Side-chain substitutions in a minibinder against ribosomal protein uL24

The target is uL24, a protein of the bacterial large ribosomal subunit: MMQIKKNDTVIVIAGKDKSKQGTVIAILPKKGLIKVKDVALATKHKKARRQGEASQIKREESYINISNVMLLSTDSKPCRVNFKVSEDGKKARVCKRTNEIL

The starting design is a 68-residue minibinder with three helices: DLARLAREWIRSALDPDSPEGRIEEARFMIEMFRRLEREGDPRKREEYRRFRRDFERLLRELERELRQ

Predicted structure:
Amino acid sequence: MMQIKKNDTVIVIAGKDKSKQGTVIAILPKKGLIKVKDVALATKHKKARRQGEASQIKREESYINISNVMLLSTDSKPCRVNFKVSEDGKKARVCKRTNEIL
Amino acid sequence: DLARLAREWIRSALDPDSPEGRIEEARFMIEMFRRLEREGDPRKREEYRRFRRDFERLLRELERELRQ
Repeated sequence: MMQIKKNDTVIVIAGKDKSKQGTVIAILPKKGLIKVKDVALATKHKKARRQGEASQIKREESYINISNVMLLSTDSKPCRVNFKVSEDGKKARVCKRTNEIL
Repeated sequence: DLARLAREWIRSALDPDSPEGRIEEARFMIEMFRRLEREGDPRKREEYRRFRRDFERLLRELERELRQ
């Protein structure tokens, strides 16, 4: 079961972006891939479409393997997740260490 | 490597509230922040060092309680 959701804060623990932190901006759950803001930026060349326009270089986030990141709690430290049922019957994700709602 | 260590910690069957589970978590945190302190974002090096030291103190306390 995937525990990381869009808008979670994560830290990269493997690869060239190790130690970078950011908010999850996209998830492909079946493939186990995510995008993290300002992480795994790939250089894109935007060709000029019209005479007189400059070609542009743009950096965009690439998908990374979810196994290369860890979820961060609000204290900026790694956490493992418990699921608890709140008073209205909805599931909440809670940090095992701090018992804070994520 | 750190990714493997992290995955093992996340999948651990130890009760996180047990003495063994708390020790396991403290040891993981120490190693993770030690590596981030050396190889991570230099702008956060002091923060990582502080976290590592905090967990080192906790680990010593937890181990002392087991020895009683």

The site on the target combines the nonpolar side chains of Ile11, Ile13, Met70 and Pro78 with polar and charged ones, including Lys18, Ser19, Gln21, Lys77, Arg80 and Arg97. Every structure and outcome here comes from computation, with nothing measured at the bench. Each candidate makes one substitution in the binder and is compared with the current lead, initially the starting design.

1. Phenylalanine 33 to tyrosine is predicted to be tolerated, with no real change. On the binder's second helix, phenylalanine rests against target Lys77 and Pro78, whereas tyrosine only grazes these and Ser76. Keeping an aromatic ring may be enough, with the added hydroxyl offering no evident benefit. The starting design remains the current lead.

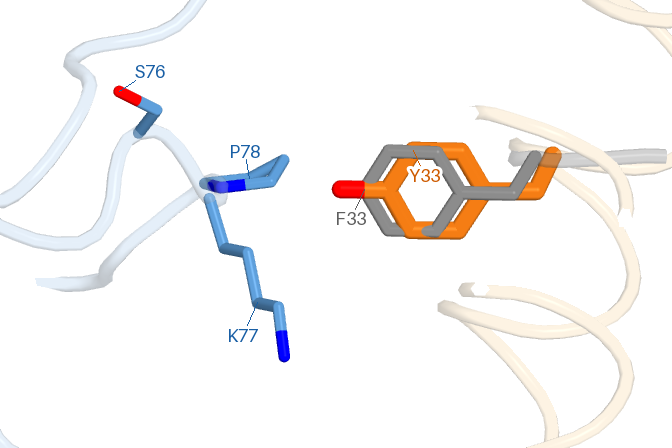
Phenylalanine 33 to tyrosine, with the old side chain in gray, the new one in orange, and target Ser76, Lys77 and Pro78 in blue. These views use one predicted model apiece and draw its polar contacts as dashes; the description keeps to bonds found in a majority of the models.

2. Isoleucine 10 to methionine is predicted to be strongly advantageous. Both side chains reach from the first helix to target Met70. Elsewhere, binder Leu2 gains contact with target Lys18 as binder Glu39 loses its salt bridge there, and binder Ala3 forms a backbone-to-backbone hydrogen bond with target Ile13. Unbranched, flexible methionine may let the helix settle more comfortably. This candidate becomes the current lead.

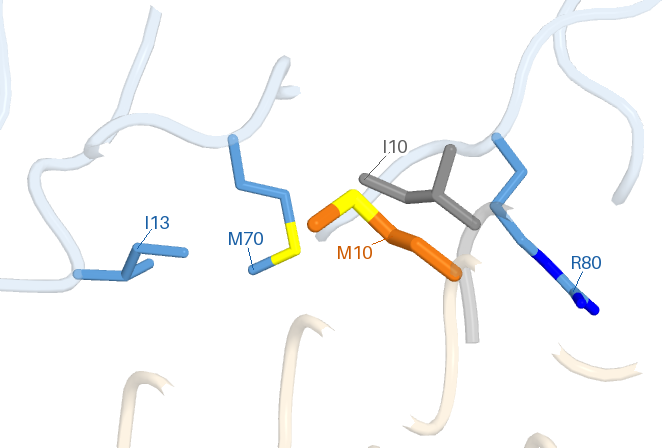
Isoleucine 10 to methionine, beside target Ile13, Met70 and Arg80.

3. Changing tryptophan 9 to tyrosine is predicted to be severely damaging. This first-helix tryptophan lies against target Met70, Pro78, Cys79 and Arg80, with a backbone hydrogen bond to Arg80. The tyrosine variant cannot be placed reliably on the target, so its contacts are unknown. A single ring probably cannot cover the same surface.

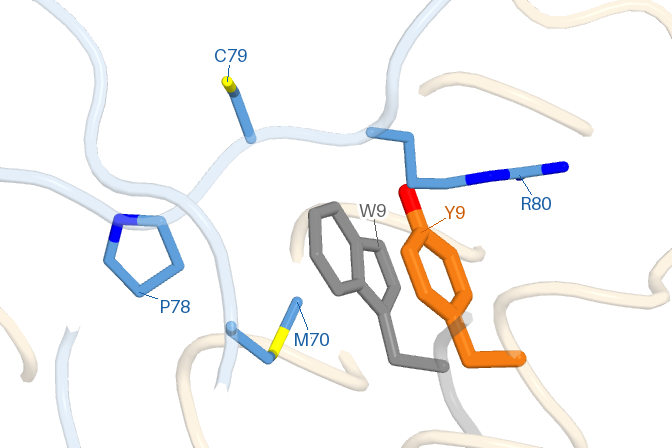
Tryptophan 9 to tyrosine, with target Met70, Pro78, Cys79 and Arg80.

4. For leucine 36 to phenylalanine, the predicted effect is very damaging. The ring keeps this second-helix position's contacts with target Ile11 and Ser19 and adds Ile13 and Lys18. Salt bridges form elsewhere too, but binder Leu2, Ala3 and Trp9 each lose an interaction. The extra bulk may win its contacts by displacing the first helix.

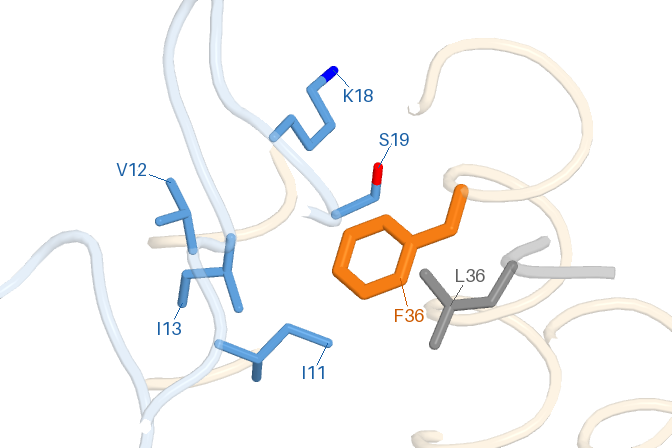
Leucine 36 to phenylalanine, among target Ile11, Ile13, Lys18 and Ser19.

5. Glycine 40 to asparagine is predicted to do heavy damage. In the loop after the second helix, glycine just brushes target Ser19, and asparagine finds no lasting partner. Binder Pro16 and Tyr48 gain interactions while Leu2, Ala3 and Trp9 lose some. Local contacts explain little, but glycine may permit a turn that positions the helices.

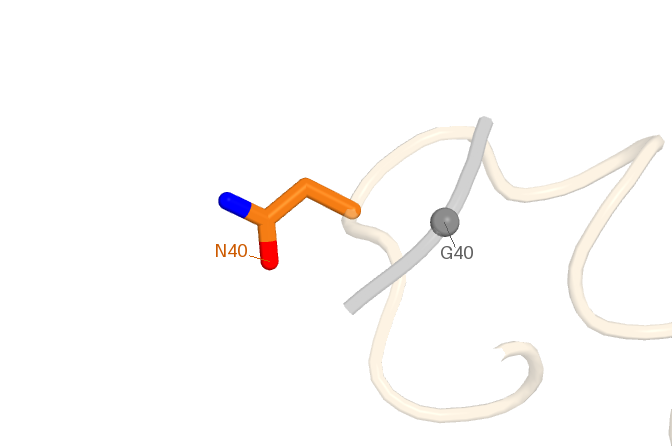
Glycine 40 to asparagine, with the old binder laid onto the new pose and no target residue near enough to draw.

6. Tyrosine 48 to tryptophan, on the third helix, is predicted to be advantageous. A hydrogen bond to target Gln21 gives way to packing against target Ser19. Binder Asp41 also gains a backbone hydrogen bond to that serine, and binder Glu39 regains its salt bridge with target Lys18, though a few interactions elsewhere lapse. The broader ring may steady this end of the interface. It joins Met10 in the current lead.

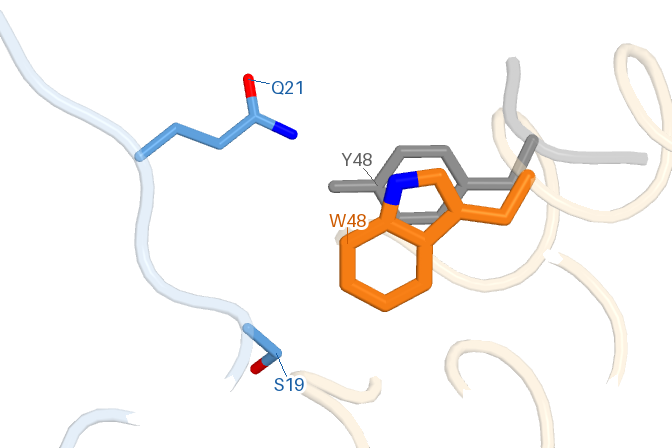
Tyrosine 48 to tryptophan, near target Ser19 and Gln21.

7. Switching alanine 3 to aspartate is predicted to be highly damaging. Alanine, near the start of the first helix, touches target Ile13, while the aspartate variant yields no dependable bound arrangement. A likely reason is the cost of pressing a larger, charged group against a nonpolar side chain.

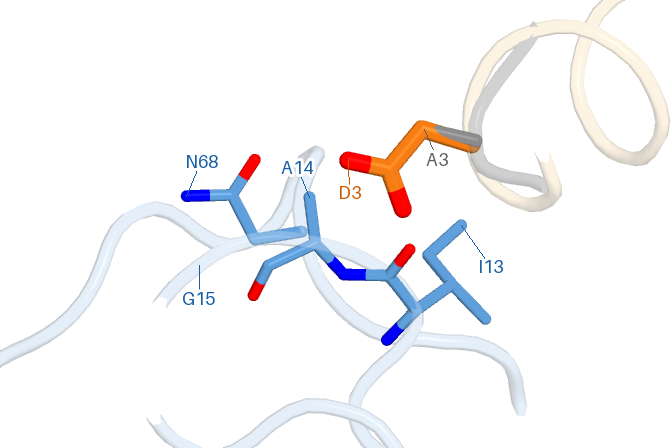
Alanine 3 to aspartate, with the variant laid onto the earlier design's pose beside target Ile13, Ala14, Gly15 and Asn68.

8. Phenylalanine 51 to histidine comes out as damaging in the prediction. From the third helix, phenylalanine meets target Ser76 and Lys77, but histidine keeps only the lysine. Binder Arg7 also loses its hydrogen bonds to target Ser67 and Asn68. A smaller, more polar ring may be a poorer match for the hydrocarbon stem of the lysine.

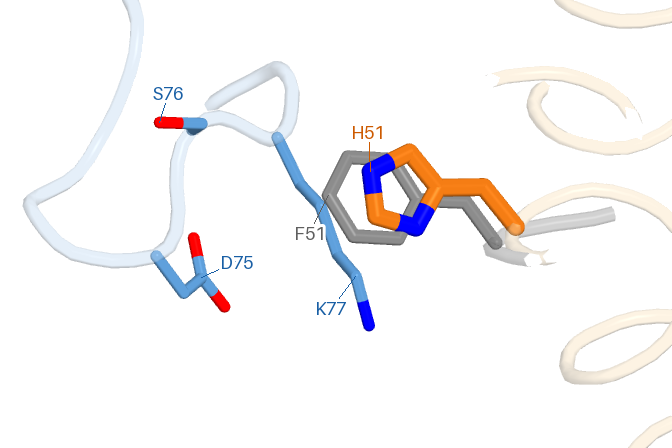
Phenylalanine 51 to histidine, alongside target Asp75, Ser76 and Lys77.

9. Glutamate 39 to phenylalanine is predicted to be tolerated, leaving the design about level. At the end of the second helix, a salt bridge with target Lys18 becomes packing against the same residue. Binder Ala3 and Ala6 gain interactions, while binder Trp48 leaves target Ser19. These exchanges seem to balance, suggesting that the charge pair is replaceable. The current lead keeps glutamate.

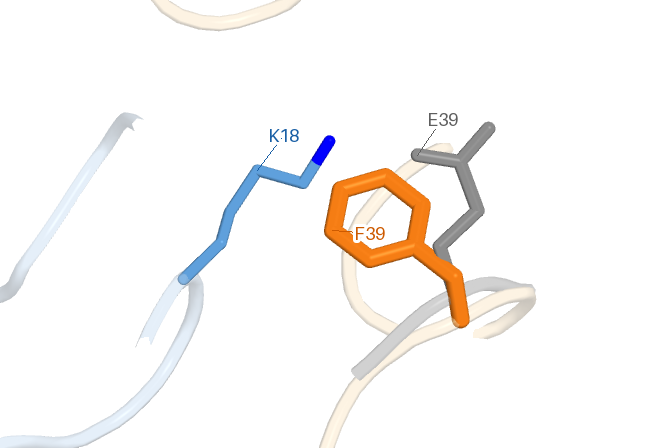
Glutamate 39 to phenylalanine, next to target Lys18.

10. Shortening leucine 36 to valine is predicted to be damaging. Valine still touches target Ser19 but no longer reaches Ile11, and binder Asp41 and Trp48 both lose their hold on that serine. Since phenylalanine also fares poorly here, the position appears to need leucine's reach without additional bulk.

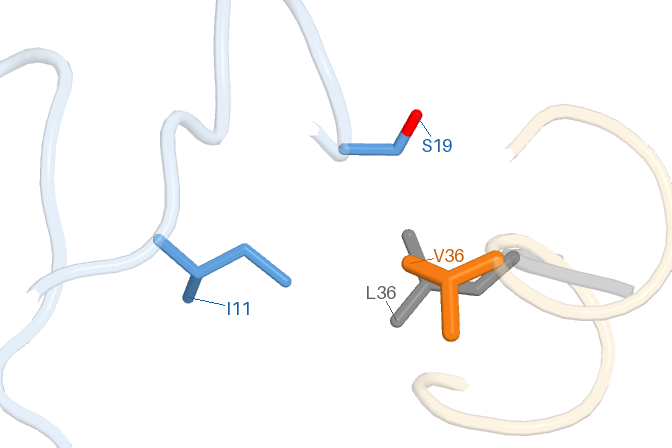
Leucine 36 to valine, with target Ile11 and Ser19.

11. With lysine 44 to leucine, the predicted damage is large. The third-helix lysine lies along target Gln21, whereas leucine only skims Gln21 and Ser19. Farther away, binder Leu2 loses target Lys18 and binder Arg7 loses its hydrogen bonds. A long, flexible side chain with a charged tip may suit this polar patch better than a branched, oily one.

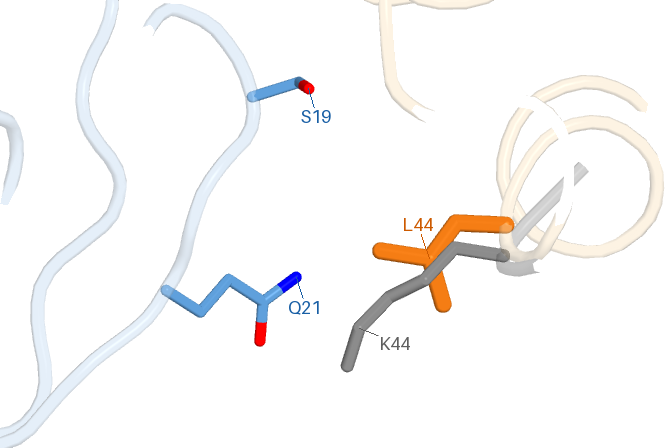
Lysine 44 to leucine, beside target Ser19 and Gln21.

12. Phenylalanine 51 to aspartate is predicted to be severely damaging. Aspartate forms a salt bridge with target Lys77, replacing the ring's packing against Ser76 and Lys77. Binder Trp9 also loses target Pro78, and binder Glu25 loses its salt bridge with target Arg80. Charged groups give up favorable contacts with water when they pair, which may be why the new bridge cannot make up for the ring.

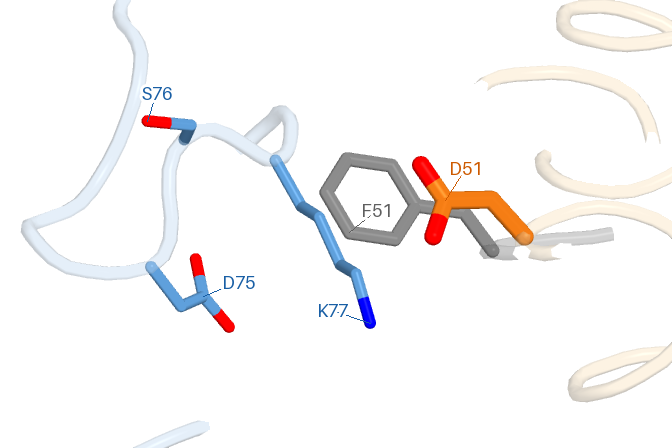
Phenylalanine 51 to aspartate, near target Asp75, Ser76 and Lys77.

13. A strongly damaging effect is predicted for phenylalanine 28 to methionine. The ring extends from the second helix onto target Met70 and Pro78, while methionine makes no consistent contact with the target. Both are hydrophobic, so the flat, rigid shape of phenylalanine is probably what matters on this patch.

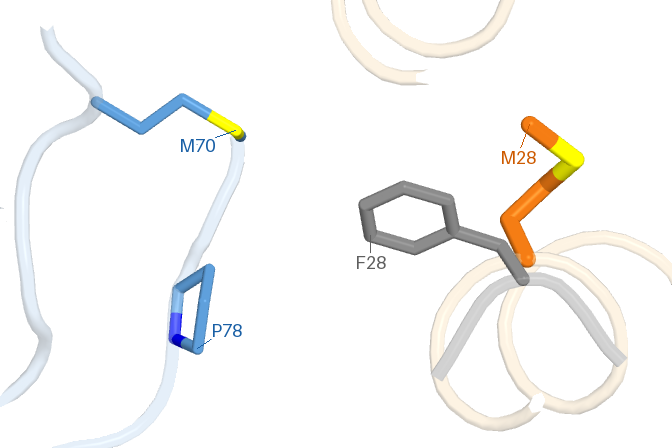
Phenylalanine 28 to methionine, with target Met70 and Pro78.

14. Tryptophan 9 to phenylalanine is predicted to be very damaging. Phenylalanine stays against target Arg80 but loses both the backbone hydrogen bond to it and the contact with target Pro78. The binder shifts, shedding first-helix interactions and gaining some on the third. Together with the tyrosine result, this suggests that tryptophan's larger double ring anchors the first helix.

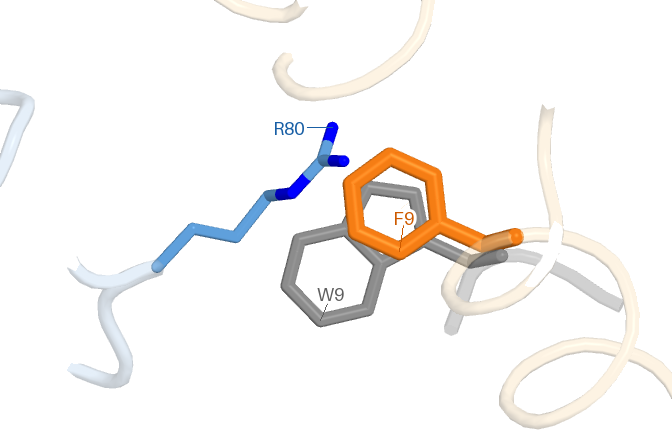
Tryptophan 9 to phenylalanine beside target Arg80, with the old binder laid onto the new pose.

15. Changing phenylalanine 51 to asparagine is predicted to be damaging. Where the ring covers target Ser76 and Lys77, the small amide scarcely reaches the lysine. As with histidine and aspartate, the salt bridge from binder Glu25 to target Arg80 disappears. All three polar replacements point toward a preference for a large nonpolar face here.

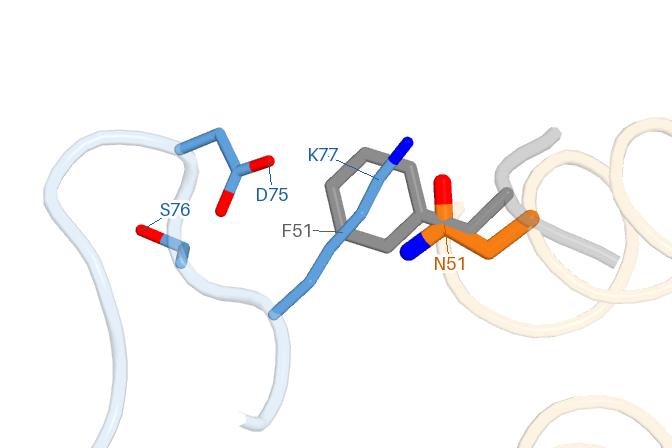
Phenylalanine 51 to asparagine, next to target Asp75, Ser76 and Lys77.

16. Methionine 32 to phenylalanine is predicted to be advantageous. In the middle of the second helix, the ring retains methionine's contacts with target Ile11, Met70 and Pro78 and adds Ile13. Binder Ala6, Trp9 and Met10 all regain contact with target Met70. The ring seems to fill out the nonpolar center while helping the first helix sit against it. This candidate becomes the current lead, keeping Met10 and Trp48.

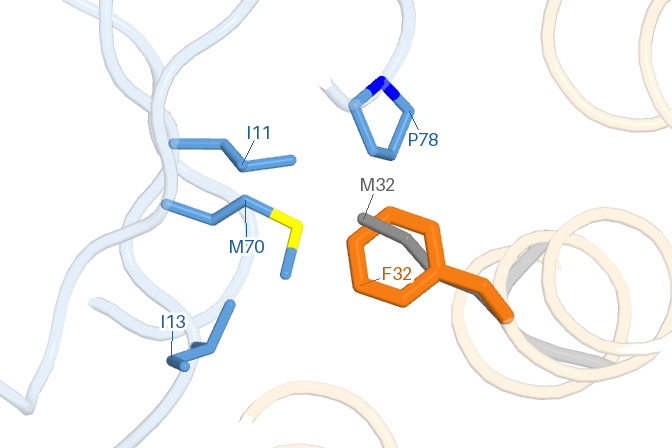
Methionine 32 to phenylalanine, among target Ile11, Ile13, Met70 and Pro78.

17. For phenylalanine 33 to valine, the prediction is highly damaging. Valine keeps no stable contact in place of the ring's packing against target Lys77 and Pro78, and binder Phe28 loses that proline as well. Given that tyrosine is tolerated, the position probably needs the size of an aromatic ring, perhaps partly to support its neighbors.

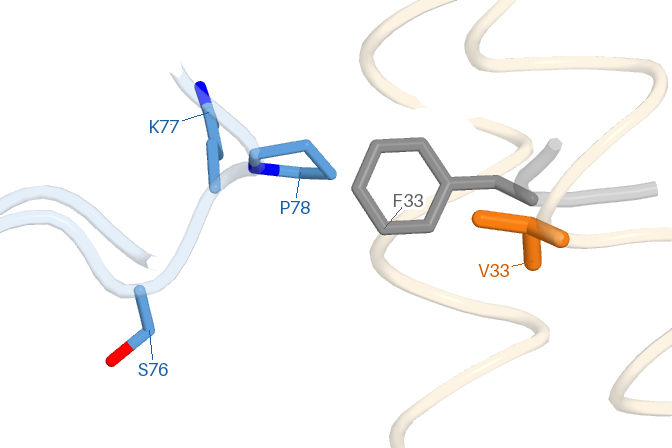
Phenylalanine 33 to valine, alongside target Ser76, Lys77 and Pro78.

18. Arginine 7 to tryptophan is predicted to be tolerated, making little difference. Either side chain reaches from the first helix to lie against target Ser67 and hydrogen-bond to its backbone, but only arginine also bonds to target Asn68. Tryptophan can likewise donate a hydrogen bond, which may explain the even trade. Arginine stays in the current lead.

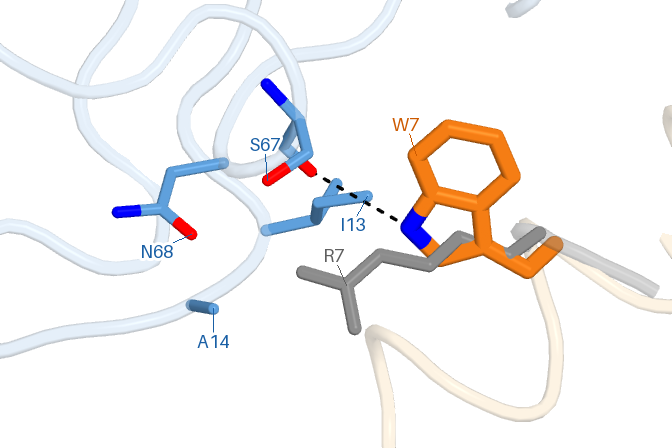
Arginine 7 to tryptophan, near target Ile13, Ala14, Ser67 and Asn68.

The best design overall is candidate 16, which combines isoleucine 10 to methionine, tyrosine 48 to tryptophan and methionine 32 to phenylalanine. It ranks far above the start and has a confidently predicted interface.

Its sequence is: DLARLAREWMRSALDPDSPEGRIEEARFMIEFFRRLEREGDPRKREEWRRFRRDFERLLRELERELRQ

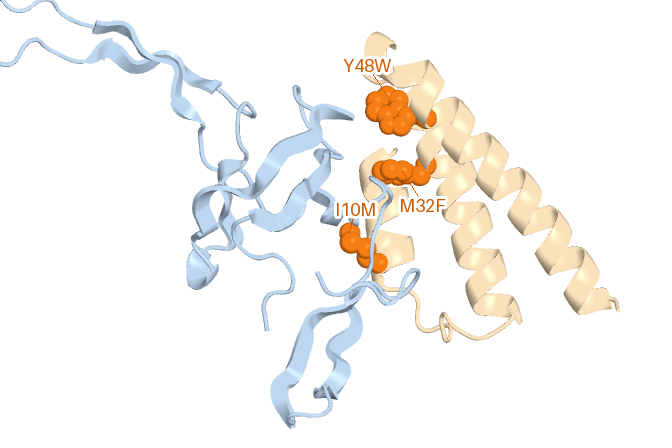
The whole final complex, with the target in pale blue, the binder in pale orange and the side chains that differ from the start as orange spheres.

Against this target, the predictions favor broad, well-fitted nonpolar side chains over target Ile11, Ile13, Met70 and Pro78. On the binder, that means tryptophan at 9, methionine at 10, phenylalanine at 28 and 32, an aromatic ring at 33 and leucine at 36. Around this center, they favor binder Phe51 against target Ser76 and Lys77, and binder Trp48 against target Ser19. Binder Ala3, Gly40 and Lys44 are worth keeping, although each is compared with only one alternative. Positions 7 and 39 are more forgiving, each accepting an aromatic residue that keeps a target partner.

The changes to avoid in the binder, by these predictions, are a smaller ring at 9, loss of the ring at 28 or 33, a bulkier or shorter residue at 36, a negative charge at 3 and an oily replacement at 44. Polar residues are also disfavored at 51, even when they offer a salt bridge.